# Nanobody design against an Actinomycetes restriction endonuclease

The target is a restriction endonuclease from Actinomycetes, possibly just one domain of it: MRPNTHTVLYDPHGYFGAELPLDRVPYERLITAVLSWTDPATLPPHDYEQIALQLTGHARAVATDVRHHTDLLDDKSGPRALAEIILAEAQRRLDASHKGTLACVQNRARLVRALYERLDRLQPAPGDRTA

The starting nanobody, numbered sequentially along the chain: QVQLVESGGGLVQAGGSLRLSCAASGFTSRVYLTHWYRQAPGKEREWVAAIANNGDRTHYADSVKGRFTISRDNAKNTVYLQMNSLKPEDTAVYYCNVVLILQDFELAEYWGQGTQVTVSS

Computed backbone of the complex, before any changes:
């Protein structure tokens, strides 16, 4: 591995990131920042469009993981029915055209957060939870 | 304001049938999940069946599968629970429960007041 010569608090070549589980921590930081913004002029529309694309792609990845865990649930249960309608609505919203607006970015951020909350409820035994 | 009105409960002999209705009014949300729950005296509330409004996918508890059918009439914004081959063990207050997915992707939950079903031997 050949390191870059610039000072880096983050690994821009991604080799430490490749050893982490899914990019959850960076996206949670992005979500927190995005949801804190109140002025639509904070960024130009093109930058909002790029953020919306990133959040959309990440939301689809999280939704895939939620789907996998949902498929393991007993199909004769209320928790499965709830997870399935959440996934179907998330898919419908992710398939809609995104816009280069703060509102769209924030809606995508809330969607990613909700999918992570669902994933956490579906996965760990009590001793494994990170809440 | 959202209101859920259950109807169709009553007294029926074992082996008989009833159809429960849950009519929803006062909301414009497009995506919701309707459940039926029941609570017998001295027991915890028990999930019975569910249907989603974004498709006709249905789910049933093992205790009622094959005897109960949940269905939806979108024109009337009403969900039905057809209960056949009723047993004394089905005696309970039956509750309609709706979970809406709001525009900001938060969930809102509503309950009806319940309708009594009594199955005599």

All structures and binding effects here are computed, not measured, and may be mistaken.

## CDR3 and its neighbours

The binder's I101 rests on target I85, I86 and E89, its Q103 backbone hydrogen-bonds to target R93, and its N53 has no lasting contact. Does N53->R + I101->L + Q103->R help or hurt predicted binding?

It hurts badly, leaving no reliable pose. Reshaping 101 may spoil a snug fit, and arginine at 103 may repel R93, but the effects can't be separated.

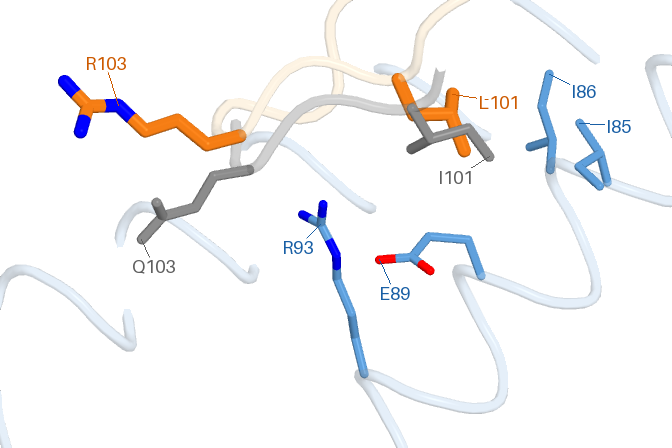
I101->L and Q103->R beside target I85, I86, E89 and R93, with old side chains gray, new ones orange and target residues blue. In every panel, a dashed line is a polar contact in that particular model; a bond that most other predictions lack is treated as absent in the text.

The binder's L102 also bonds to target R93 through its backbone, while L107 leans on target I86. Would L102->V + L107->Y make modelled binding worse or better?

Much worse, with no dependable placement. Tyrosine may not fit where leucine does, or valine may disturb the loop.

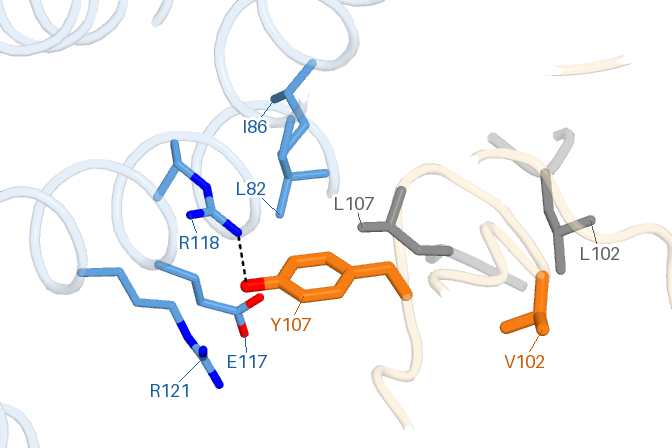
L107->Y and L102->V with target L82, I86, E117, R118 and R121.

## CDR2 and CDR1

In CDR2, R57 lies against target E84 and forms a salt bridge with it, while G55 has no regular partner. Is G55->N + R57->K likely to make the binder stickier?

Yes, it is predicted to, and this becomes the working design. K57 keeps the salt bridge with less packing, and N55 stays clear of the target. Lysine evidently supplies the charge, but the contacts don't explain the gain.

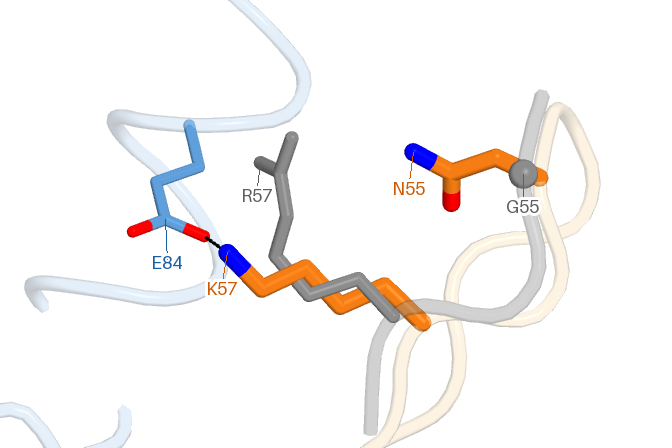
R57->K and G55->N with target E84.

Y32, in the binder's CDR1, only grazes target I85. Does Y32->N help or hurt in the prediction?

It helps, and N32 joins the working design. Asparagine grazes I85 too, so the ring seems dispensable, though the contacts don't show why losing it helps.

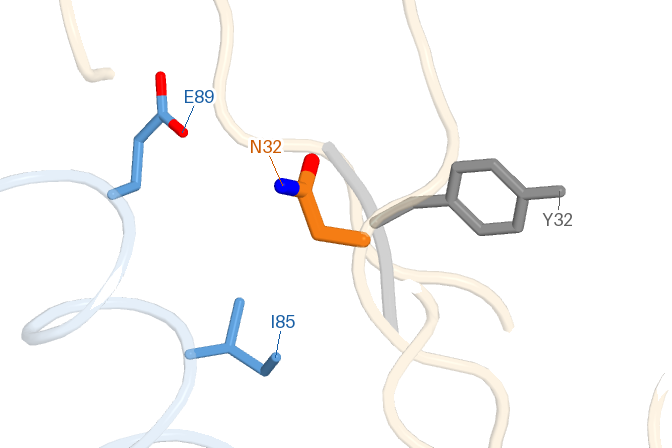
Y32->N near target I85 and E89.

## The CDR3 tip and the flanking contacts

The binder's F105 nestles among target I86, E89, A90, R93, L111 and A114, and D104 brushes target R93 and R110. Would D104->L + F105->L make predicted binding worse or better?

Far worse, and no convincing complex forms. Leucine may fit the patch at 105 poorly, or removing an acid near the arginines may be costly.

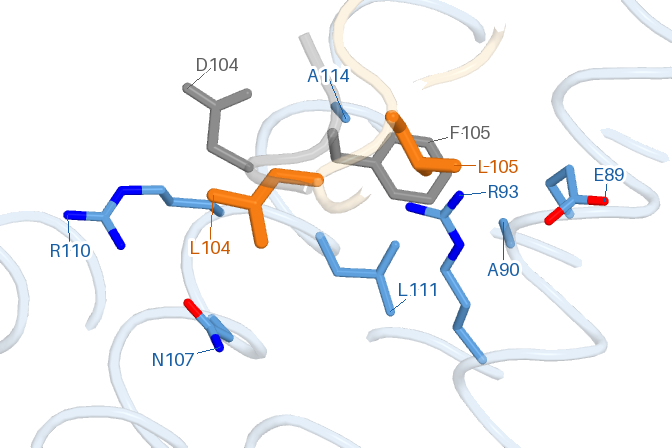
F105->L and D104->L with target E89, A90, R93, N107, R110, L111 and A114.

The binder's H59 hydrogen-bonds to the backbone of target D75 and sits on A81. V99 skims target L82, and F105 fills its patch. Is H59->L + V99->P + F105->I likely to make the binder stickier?

No, it is predicted to be far less sticky, without a trustworthy pose. Leucine cannot make histidine's hydrogen bond, proline restricts the backbone and isoleucine reshapes the tip. Any of these could be responsible.

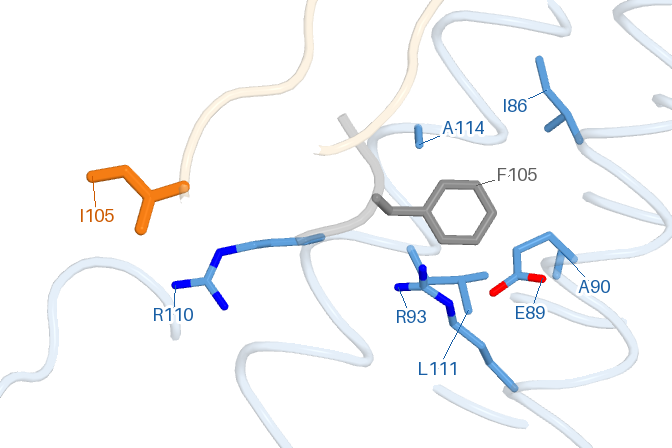
F105->I, laid onto the earlier design's pose, with target I86, E89, A90, R93, R110, L111 and A114.

Back in CDR2, K57 pairs with target E84 and N55 has no lasting contact. Does N55->G + K57->S help or hurt computed binding?

It hurts. Neither new residue holds onto the target. The lost salt bridge is a plausible cause, although reverting position 55 may contribute.

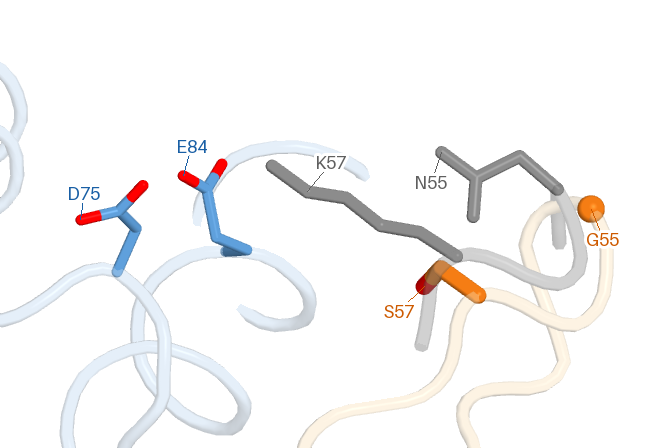
K57->S and N55->G with target D75 and E84.

## Around target L82 and I86

The binder's V99 just reaches target L82, and L107 rests on I86. Would V99->P + L107->V make modelled binding worse or better?

Much worse, even though P99 settles against L82 and V107 still meets I86. Proline may strain the base of CDR3, or valine may cover the hydrophobic surface less well.

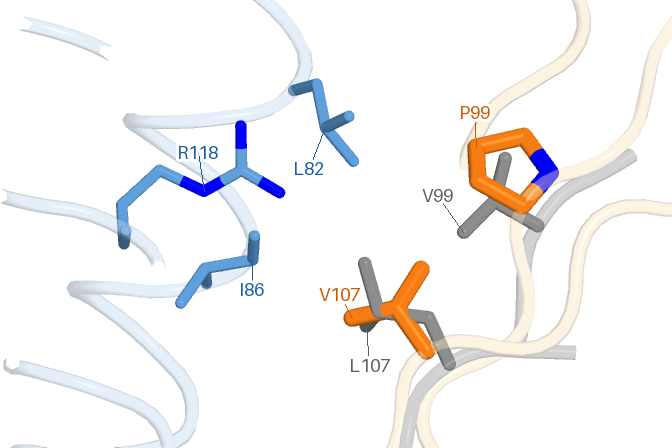
L107->V and V99->P with target L82, I86 and R118.

With V99 only skimming target L82, is V99->K alone likely to make the binder stickier?

No, the prediction is less sticky. Lysine makes fuller contact with L82, but probably pays for bringing a charge to a greasy spot. As with proline, more contact comes with a poorer result.

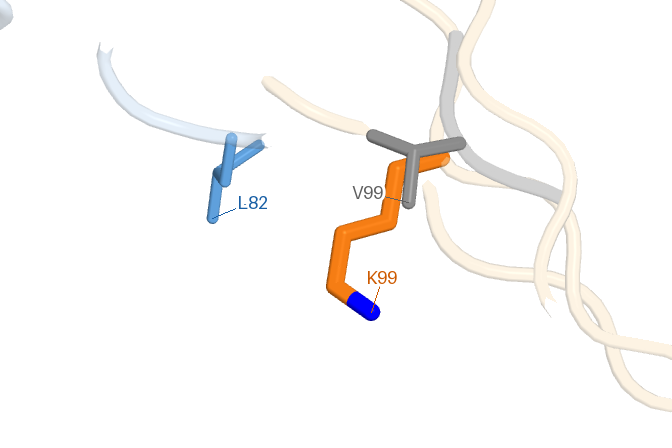
V99->K beside target L82.

## CDR3 across the target helices

The binder's S29 and E109 have no regular target partners, while F105 spans the patch from target I86 to A114. Does S29->D + F105->M + E109->T help or hurt predicted binding?

It helps, and all three changes enter the working design. M105 lies against R93, L111 and A114, while D29 and T109 stay off the target. Flexible, unbranched methionine may mould to this patch, but the other changes could matter too.

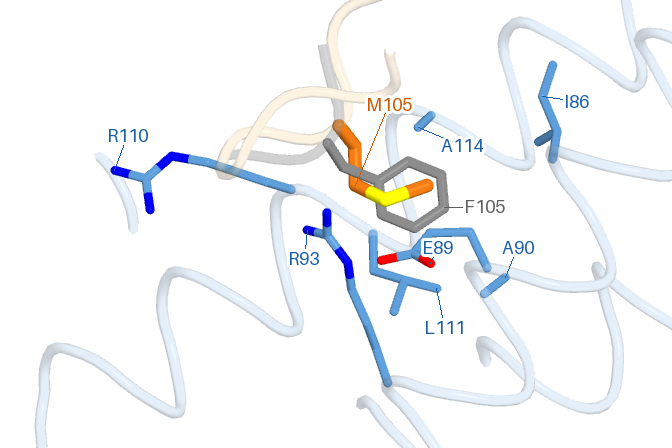
F105->M with target I86, E89, A90, R93, R110, L111 and A114.

The binder's L107 now touches both target L82 and I86. Would L107->I make modelled binding worse or better?

Worse. Isoleucine keeps I86 but loses L82. Leucine branches farther from the backbone, which probably gives it the right reach, and the tyrosine and valine variants are consistent with a shape-sensitive site.

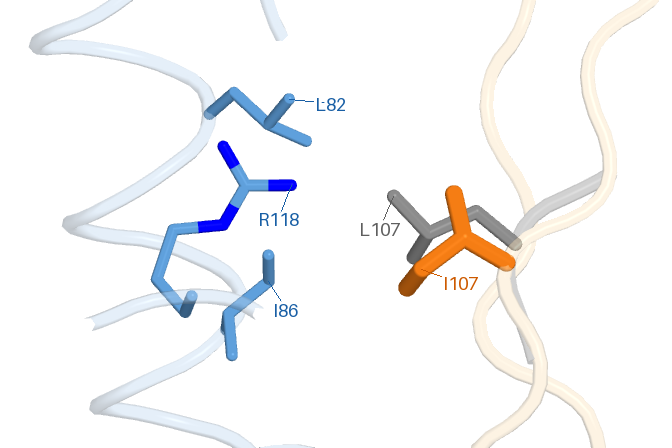
L107->I with target L82, I86 and R118.

The binder's Q103 holds target R93 through its backbone. Is Q103->D likely to make the binder stickier?

No, predicted binding is about the same, so Q103 stays. Aspartate keeps the backbone bond but forms no salt bridge, which may be why its charge earns nothing.

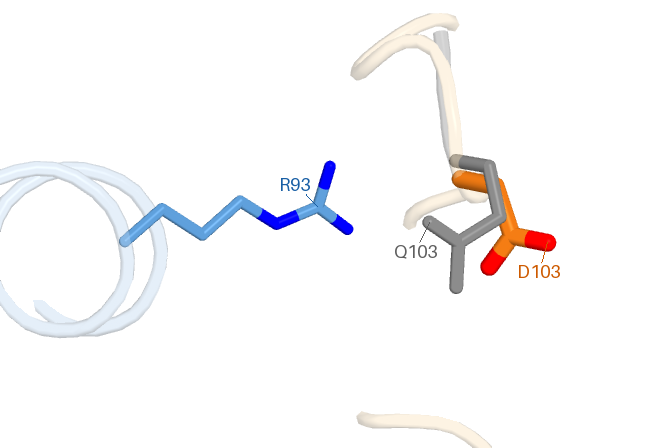
Q103->D beside target R93.

The binder's N54 brushes target A88, and Q103 still has its backbone bond to R93. Does N54->V + Q103->W help or hurt in the prediction?

It helps, and both changes are carried forward. V54 has no lasting contact, while W103 keeps the R93 bond and also lies against target R110. Aromatic rings pair well with arginine, a plausible source of the gain, though tryptophan isn't tested alone.

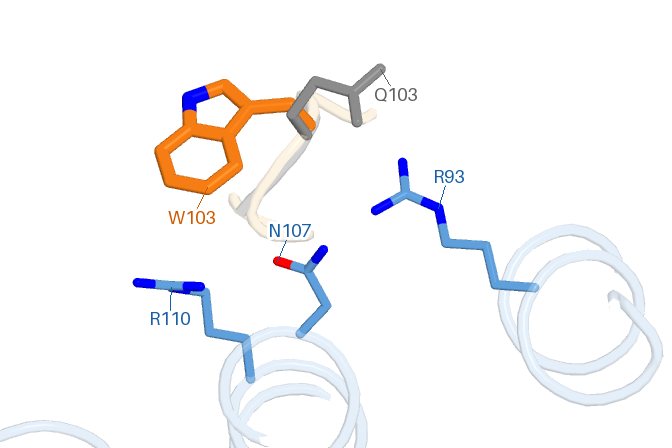
Q103->W with target R93, N107 and R110.

## Both ends of the interface

The binder's H59 contacts target D75 and A81, D104 grazes R93 and R110, and M105 sits among A90, R93, L111 and A114. Would H59->V + D104->Y + M105->Y make predicted binding worse or better?

Far worse, with no reliable pose. Valine gives up the hydrogen bond at 59, and adjacent tyrosines may crowd the tip, so the blame can't be assigned.

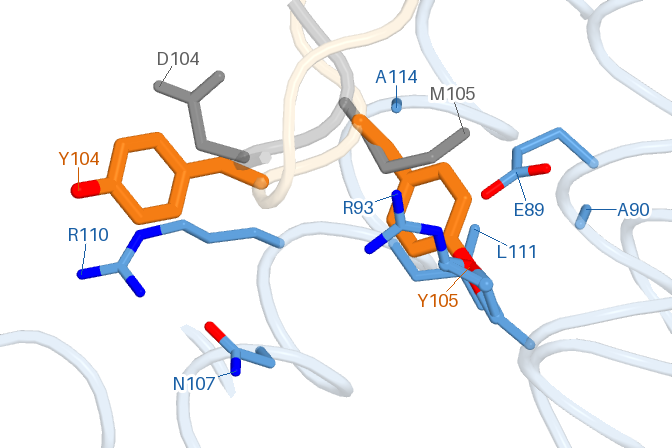
M105->Y and D104->Y with target E89, A90, R93, N107, R110, L111 and A114.

The binder's H35 rests on target G78, W103 engages R93 and R110, and M105 occupies its patch. Is H35->L + W103->L + M105->D likely to make the binder stickier?

No, it is expected to be far less sticky, and its placement becomes uncertain. A charge against target L111 and A114 should be unfavourable, though replacing either ring may also hurt.

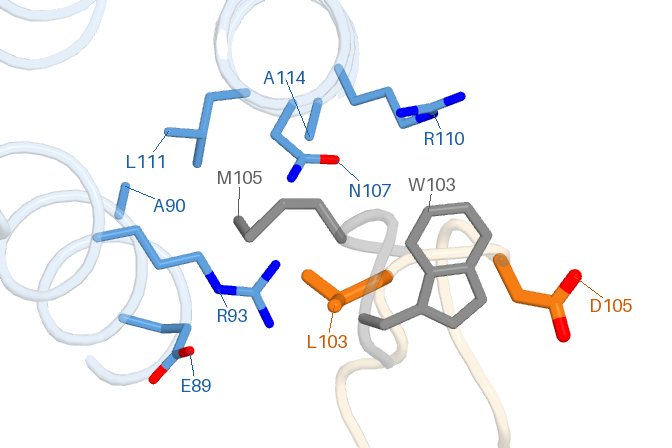
M105->D and W103->L, laid onto the earlier design's pose, with target E89, A90, R93, N107, R110, L111 and A114.

In CDR1, L33 fits against target A81, L82 and I85, and H35 against G78. Does L33->Y + H35->Y help or hurt computed binding?

It hurts greatly, and no credible pose emerges. Both side chains grow where the binder already meets the helix, so crowding is a reasonable guess.

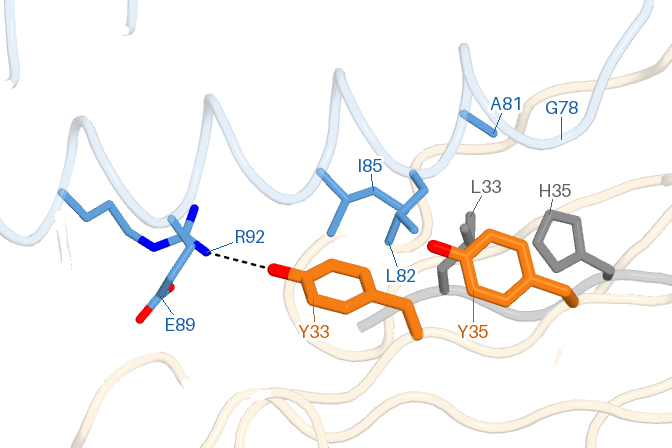
L33->Y and H35->Y with target G78, A81, L82, I85, E89 and R92.

## What this target wants

The best design carries S29->D + Y32->N + N54->V + G55->N + R57->K + Q103->W + F105->M + E109->T. It is predicted to bind far better than the start, with a confidently modelled interface.

Its sequence: QVQLVESGGGLVQAGGSLRLSCAASGFTDRVNLTHWYRQAPGKEREWVAAIANVNDKTHYADSVKGRFTISRDNAKNTVYLQMNSLKPEDTAVYYCNVVLILWDMELATYWGQGTQVTVSS

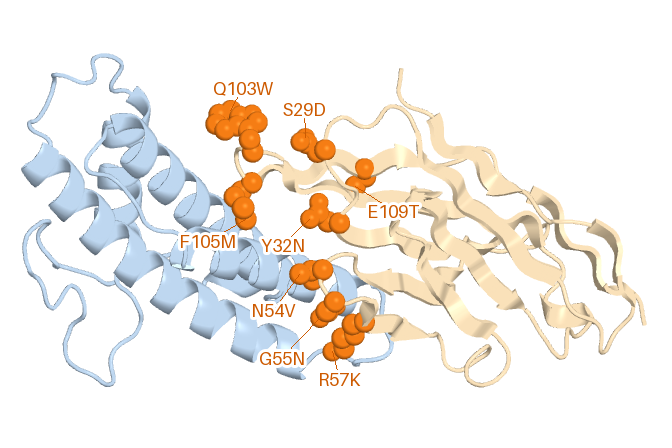
The whole final complex, with the target pale blue, the binder pale orange and side chains that differ from the start as orange spheres.

The predictions favor well-fitted aliphatic side chains along the target helix bearing A81, L82, I85 and I86: binder L33, I101 and especially L107, where even isoleucine loses ground. Position 99 does best as valine, and 32 can be small and polar. At the CDR3 tip, they favor backbone bonds from 102 and 103 to target R93, tryptophan against R110 and methionine against L111 and A114.

Toward the other end, they favor a positive charge at binder 57 for target E84, H59 for the D75 backbone and H35 over G78. Binder W47 lies on target K76, S77 and G78, and D62 forms a salt bridge with K76, though neither is varied.

The predictions argue against lysine at 99 and isoleucine at 107. With less certainty, since these changes come only in combinations, they also discourage proline at 99, tyrosine at 33, 35 or 107, hydrophobic replacements for H59 or D104, and leucine, isoleucine, tyrosine or aspartate at 105.